# Shaping a minibinder for a Rhodocyclales cupin

A phenylalanine projects from a strand of the target, a cupin domain-containing protein from Rhodocyclales, amid a hydrophobic patch bordered by charged residues. A 70-residue helical minibinder is modelled against this surface. All structures here are predicted, and every binding outcome is computed from their interfaces rather than measured.

Target sequence: MALMPTSPALDASRIHWRTLGDFEGFTYTVLAVDAARGTTDFCIRYDPDARIFLHRHRADTFTVVMAGEHRIYTPEGALEDARPSGAVAFTPADAHPHSEGGGAAGAVVFYSTRGGPGGLLFDVMDAAQNVVGAFTVDDIAGLFAAQGGVAGA

Starting binder: MTKREEAVEAFKEELEELYDNLIGEIGDPDIFIKALIYAIYNRYFDEEDDLDFEEFAEELRKIAYDWINS

Computed backbone of the complex, before any changes:
């Protein structure tokens, strides 16, 4: 009796979107960390119309919009850019702060960073643009290890 | 191995690790491959390297589709 062919099935256990602390409006998954080169690759999934905390990149960052629409906002909340699926953008280290989010159907955005001084990736900022936190390559490596991943050499 | 050869091997390894994890969410292999190309480029090269990005990207795209279609 021949087995029925099956479509490649999405293995839901391999896609594990995680919440980051008490932050709302997005989930993430870490894809790779190369500690020797100071790089991280991760995806963020934005809820529909979500807009996350203000931040400033401290490391060069490529983004690729994987699905939906990636929206970029000024610190004052004005829409600065709306990037469709397939768009690539480069944000240099120490560019002006922005917030970001997803369009009406949300977004999935791929990020690849190359760490700055001390492995610093981005500052988390309050509405007055005070730095209130930061993320480093080591922080992302810790998130990746918690997923069961192994940072590269 | 040269830096370029290391990057190609890393691309192959990550393609095999990540494709099945993400393609069901994204649905478009061209976008997935593009993202991975930029990740590998970012990891191994900078503006001081003498790399023809378009030629490199096309090499990786061919490798990716050969693997996907195998």
């Amino acid at each position: 009796m021949a087995l029925m062919p099956t479509s490649p099935a999405l293995d839901a256990s391999r896609i594990h979107w995680r919440t980051l602390g008490d932050f709302e409006g997005f989930t993430y998954t870490v894809l790779a960390v190369d500690a020797a080169r100071g790089t991280t690759d991760f995806c963020i999934r934005y809820d529909p119309d979500a807009r996350i905390f203000l931040h400033r990149h401290r490391a060069d960052t490529f983004t690729v919009v994987m699905a939906g629409e990636h929206r970029i906002y000024t610190p004052e909340g004005a829409l600065e850019d709306a990037r469709p699926s397939g768009a690539v953008a480069f944000t240099p280290a120490d560019a002006h702060p922005h917030s970001e989010g997803g369009g009406a159907a949300g977004a999935v955005v791929f990020y690849s960073t190359r760490g700055g001084p001390g492995g610093l990736l981005f500052d988390v900022m309050d509405a007055a643009q005070n730095v209130v936190g930061a993320f480093t390559v080591d922080d992302i490596a810790g998130l990746f290890a918690a997923q069961g991943g192994v940072a590269g050499a | 191995m040269t830096k370029r050869e290391e990057a190609v091997e890393a691309f192959k390894e990550e393609l095999e690790e990540l494709y099945d994890n993400l393609i069901g969410e994204i649905g478009d292999p061209d976008i997935f491959i593009k993202a991975l190309i930029y990740a590998i480029y970012n990891r191994y090269f900078d503006e001081e390297d003498d790399l023809d990005f378009e030629e490199f990207a096309e090499e990786l795209r061919k490798i990716a589709y050969d693997w996907i279609n195998s």

That phenylalanine is target F110. The binder's second helix covers it and target F62, V64 and M66, while the first helix runs past target R14 and L31. Each round applies replacements to the baseline, the best design so far. Residues belong to the binder unless marked as the target's.

## Round 1

E17R/N21S/G24A gives a large predicted loss. Of these first-helix positions, only N21 has a steady partner, target R14. Serine shortens that side chain, but the variant cannot be placed reliably, so the cause is unclear.

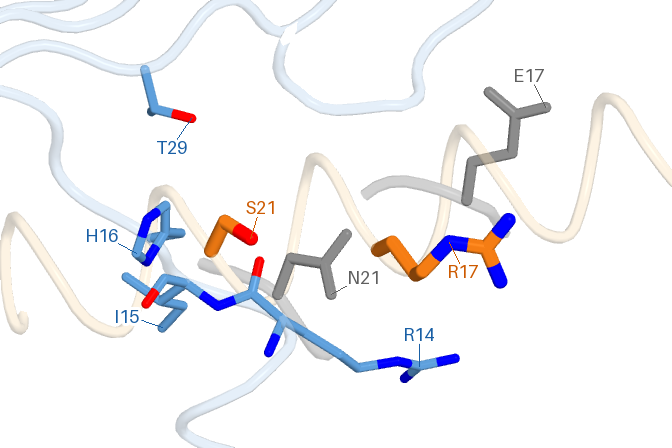
N21S and E17R overlaid on the baseline pose near target R14, I15 and T29, with old side chains gray, new ones orange and target residues blue. Dashes in these pictures mark polar contacts in a single prediction; the discussion ignores those that don't recur across predictions.

## Round 2

N21S/G24A/E59D is predicted to be strongly deleterious. E59, on the third helix, has no regular partner, and no dependable pose emerges. Suspicion falls on the pair shared with round 1, at least in the starting background.

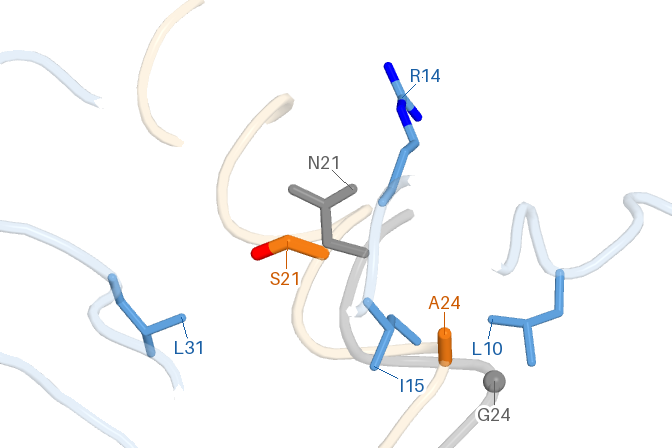
N21S and G24A overlaid on the baseline pose near target R14, I15 and L31.

## Round 3

With D20M/N21R/I26M, the design is far less likely to bind, by the model. Arginine at 21 could repel target R14, while methionine replaces the branched I26 resting on target M66. Neither effect can be checked without a credible pose.

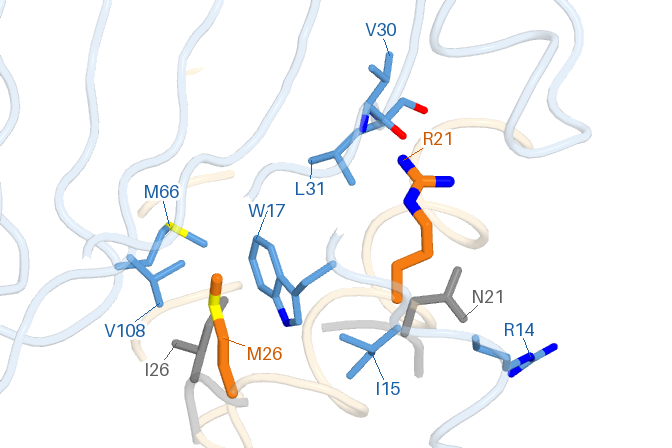
I26M and N21R overlaid on the baseline pose near target R14 and M66.

## Round 4

G24P/E25P/F32H brings a predicted loss. The binder shifts, with P24 meeting target I15 and H32 meeting target M66, but position 25 gives up its packing against target W17 and its salt bridge to target R45. Consecutive prolines may also distort the first helix.

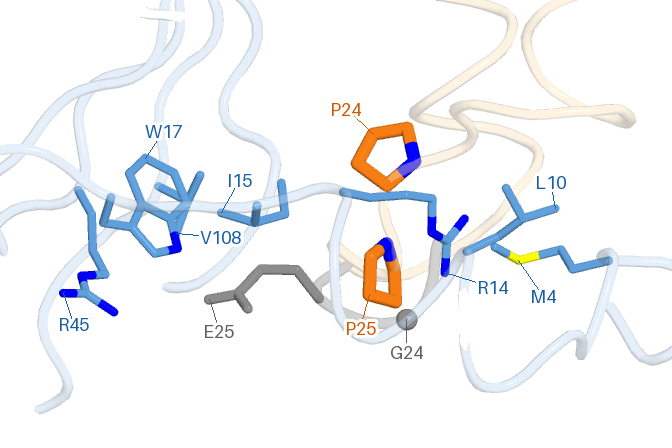
E25P and G24P near target I15, W17 and R45.

## Round 5

The E6K/D20E/K34N variant is predicted to bind more weakly. E20 gains a salt bridge to target R14, but reversing the charge at 6 removes the bridge to target R37. The shorter N34 loses lysine's hydrogen bond to the target G86 backbone and only grazes target V88.

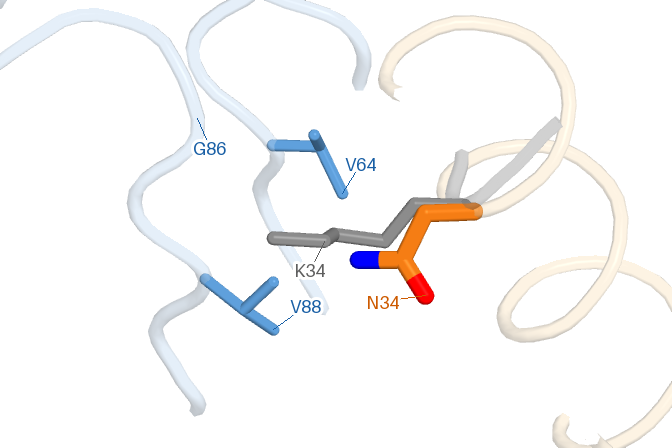
K34N beside target V64, G86 and V88.

## Round 6

N21S/D28N/D46L/E48G yields a predicted gain and becomes the baseline. S21 still lies against target R14, and loop positions 28 and 48 remain off the interface. L46 settles against target R114, which aspartate only brushed, plausibly because leucine suits arginine's hydrocarbon stem. The backbone hydrogen bond to that arginine passes from F45 to R43, and E25 picks up target I15. No replacement can be credited alone.

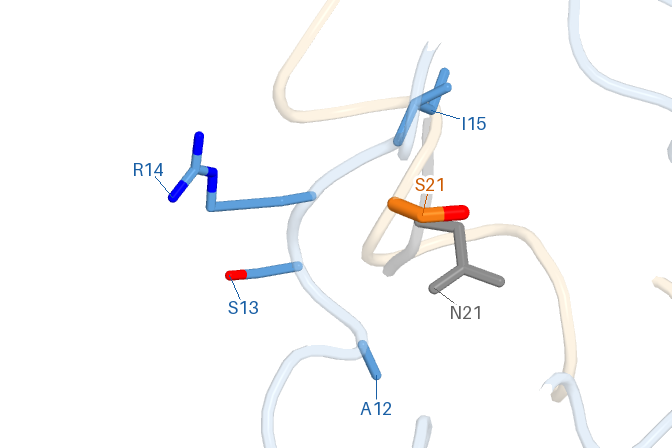
N21S beside target A12, S13, R14 and I15.

## Round 7

D20K/S21E/A39Y produces a large predicted loss. A39 sits against target F110; tyrosine keeps that contact and extends to target A32 and D41. Its bulk may drive the accompanying shift, in which E6 loses its salt bridge and position 21 leaves target R14.

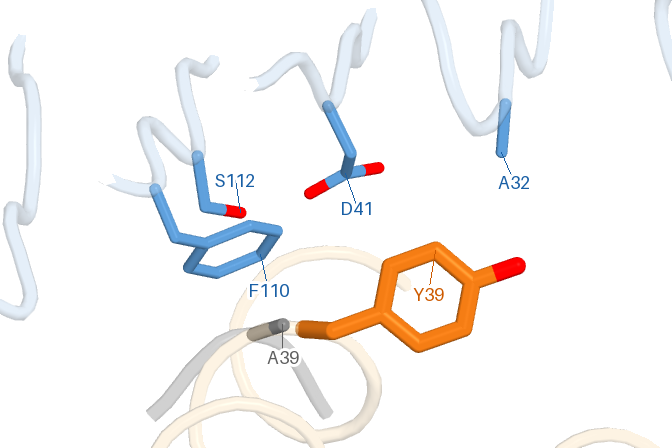
A39Y among target A32, D41, F110 and S112.

## Round 8

The E25L/F32W/A35I/N42Q design is predicted to bind much more weakly. L25 cannot keep glutamate's hydrogen bond to target W17, W32 finds no partner, and I35 retains alanine's neighbors. Q42 bonds to the backbone of target D60 and S112 in place of asparagine's network. The binder moves, perhaps to accommodate larger side chains, and L18 leaves target L31.

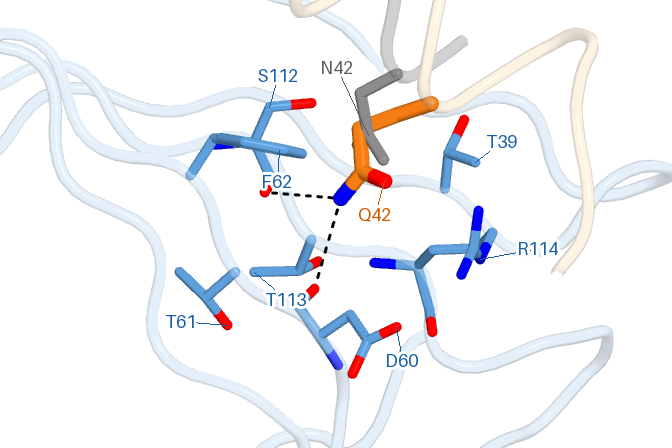
N42Q among target D60, F62, S112, T113 and R114.

## Round 9

A large predicted loss follows L18M/D20T/I26V/N42Y. In the baseline, L18 touches target L31, I26 touches target M66, and N42 hydrogen-bonds with target S112, T113 and R114. Tyrosine probably cannot mimic that compact amide, though the variant's placement is unresolved.

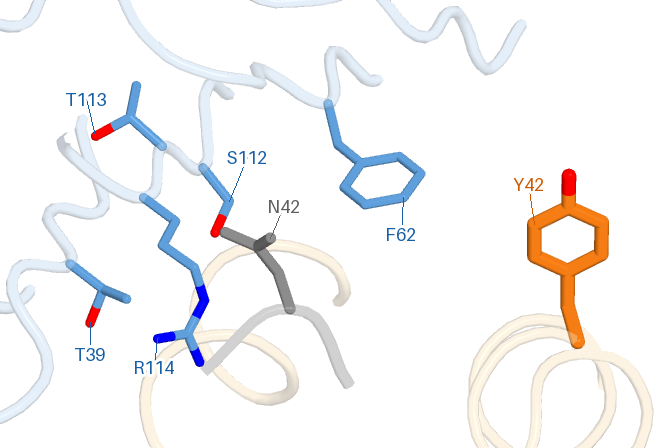
N42Y overlaid on the baseline pose near target F62, S112 and T113.

## Round 10

S21P/L22V/N42L/Y44F is predicted to be highly deleterious. No trustworthy pose remains. Leucine cannot make N42's side-chain hydrogen bonds, and proline may disrupt the helix beside target R14. The other replacements trim side chains that meet target I15 and R37.

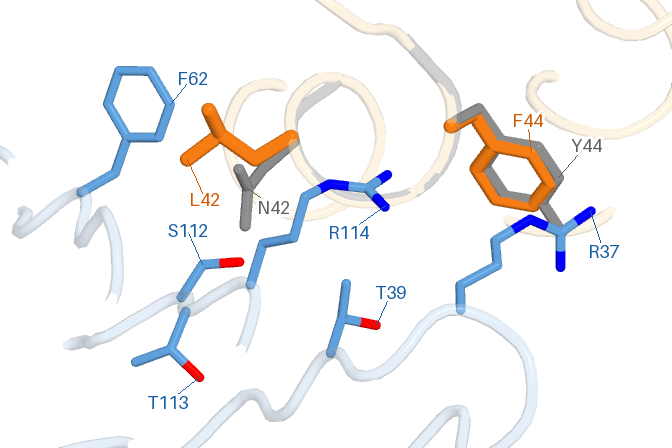
N42L and Y44F overlaid on the baseline pose near target R37, F62 and S112.

## Round 11

By the model, S21L/L22F/Y44F/L46D makes binding much less likely. Larger residues at 21 and 22 may crowd target R14 and I15, while L46D removes the leucine lying along target R114. The complex is too uncertain to separate these effects from Y44's lost hydroxyl.

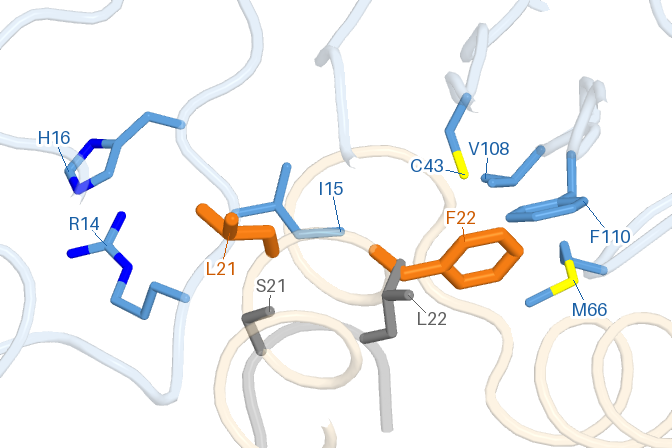
S21L and L22F overlaid on the baseline pose near target R14, I15 and F110.

## Round 12

I31V/K34A/Y38F/F45H leads to a large predicted loss. Baseline I31 nestles against target M66, S85 and G86, and K34 reaches target G86 and V88. Shortening both plausibly loosens this end of the second helix, although the pose is unreliable and the aromatic replacements may contribute.

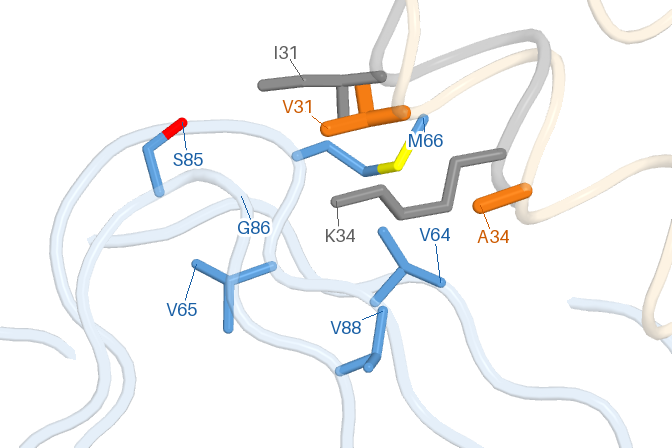
I31V and K34A near target M66, S85, G86 and V88.

## Round 13

L18M/S21D/L22K/E25M is predicted to be deleterious. The binder adopts a different pose: positions 18 and 21 disengage, while 22 and 25 move from target I15 to target F62. Placing a charge at the formerly hydrophobic position 22 may disfavor the old arrangement.

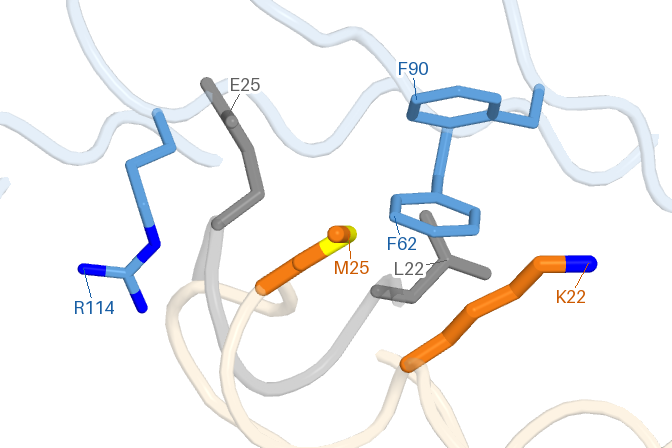
E25M and L22K near target F62, F90 and R114, with the old binder overlaid on the new pose.

## Round 14

For E6L/E14D/S21K/A35V, the result is a large predicted loss. L6 cannot form the salt bridge to target R37, and K21 only skims the like-charged target R14. In the shifted pose, V35 keeps target V64 and F110 but loses target M66, so added bulk brings no new partners.

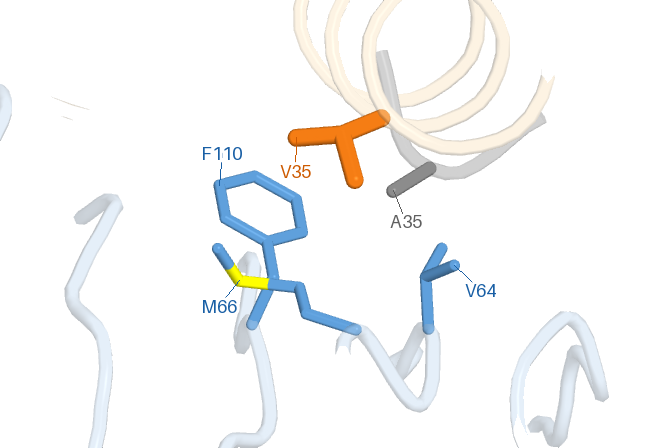
A35V beside target V64, M66 and F110.

## Round 15

The R4Y/E17R/G24A variant is predicted to bind more tightly and becomes the baseline. Position 17, previously unengaged, now hydrogen-bonds to the target L31 backbone, probably helped by arginine's reach. A24 rests against target R14 and may steady the helix better than glycine. Y4 stays off the interface, and E14 no longer sits near the like-charged target D41.

All the replacements of round 1 are now present, so their predicted effect depends on the surrounding sequence.

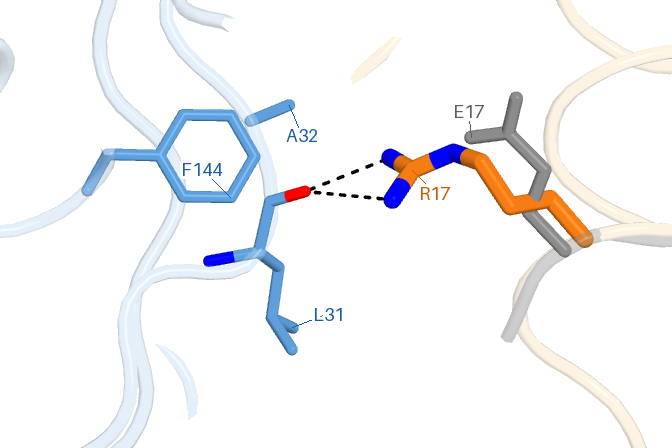
E17R near target L31, A32 and F144.

## Round 16

E6A/E14H/A24G/Y41M incurs a large predicted loss. It removes the charge paired with target R37, the methyl group against target R14 and the ring against target F62, whereas E14 had only grazed target A32. Any of these could matter, as the model finds no convincing placement.

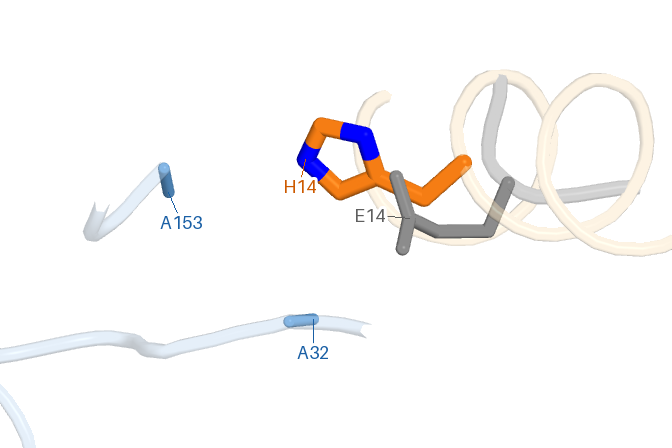
E14H overlaid on the baseline pose near target A32 and A153.

## Round 17

With R17Y/S21H/Y44V, binding is predicted to be far weaker. The pose is uncertain, but tyrosine may miss arginine's bond to target L31, histidine may crowd target S13 and R14, and valine may fall short of target R37.

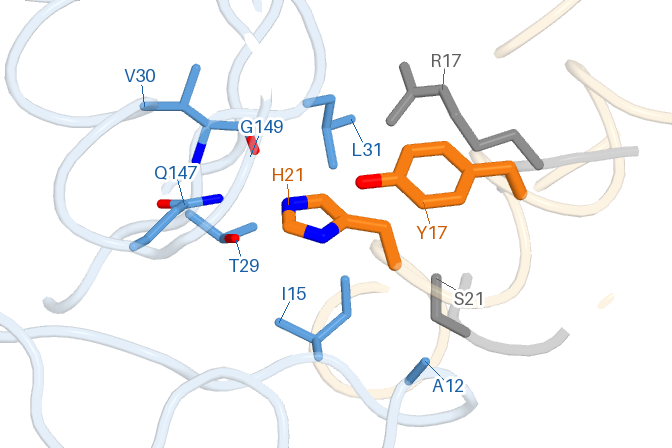
S21H and R17Y overlaid on the baseline pose near target A12, I15 and L31.

## Round 18

E14N/A35I/A39Y is predicted to be severely deleterious. N14 has no steady partner and I35 keeps alanine's contacts, but Y39 trades target F110 for target D41. As in round 7, the binder shifts and E6 loses its salt bridge, suggesting that position 39 lacks room for a ring.

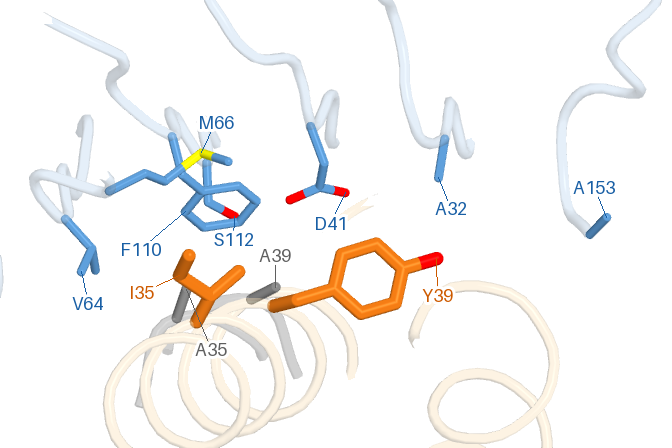
A35I and A39Y near target D41, V64, M66 and F110.

## Round 19

E14A/L18V/A39E/R43M leaves the design far less likely to bind, by the model. Methionine cannot keep R43's salt bridge to target D41, and E39 would put a negative charge near that aspartate and the nonpolar target F110. V18 may also reach target L31 poorly. These remain inferences, since no reliable complex is predicted.

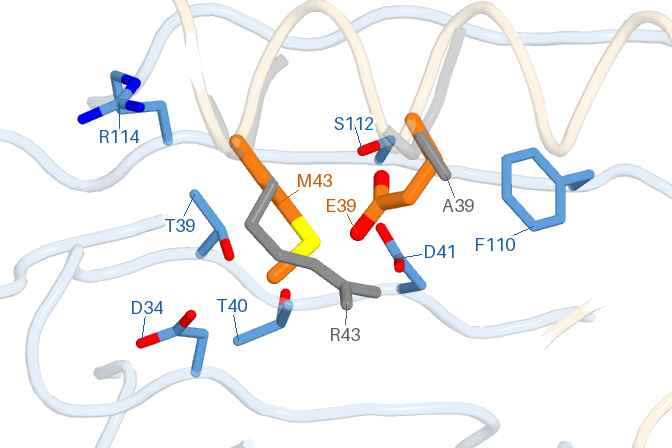
A39E and R43M overlaid on the baseline pose near target D34, D41 and F110.

## The resulting design

The best design comes from round 15 and carries R4Y/E17R/N21S/G24A/D28N/D46L/E48G. It shows a large predicted gain over the start, with a confidently modelled interface.

Final binder: MTKYEEAVEAFKEELERLYDSLIAEIGNPDIFIKALIYAIYNRYFLEGDDLDFEEFAEELRKIAYDWINS

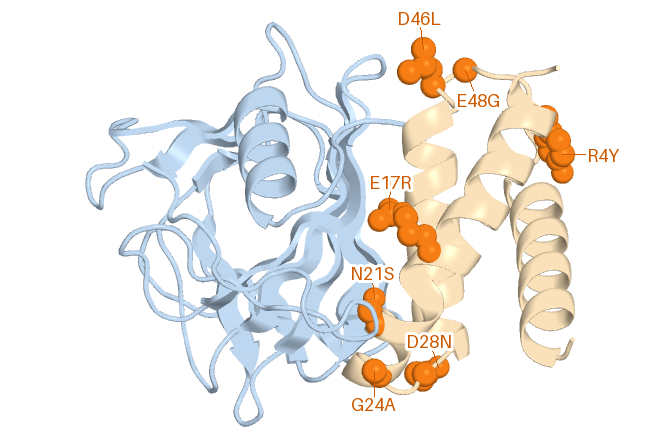
The final complex, with the target pale blue, the binder pale orange and side chains that differ from the start as orange spheres.

## What this target wants

The predictions favor a second helix that fits closely over the target's hydrophobic strands. Small A35 and A39 cover target F110, I31 meets target M66, and aromatic Y38 and Y41 lie against target F62. Polar anchors surround them: K34 bonds to target G86, the short amide of N42 to target S112 and T113, and positive R43 to target D41.

On the first helix, the favored pattern is acidic E6 opposite target R37, a long hydrogen-bond donor at 17, leucines at 18 and 22, small S21 and A24 beside target R14, and E25 bonded to target W17. In the loop after the second helix, nonpolar L46 lies along target R114.

The predictions disfavor variants that enlarge 35 or 39, replace N42, put proline in the first helix, or remove the charges at 6 and 43. Because the replacements come in groups, these preferences are best supported as a combination.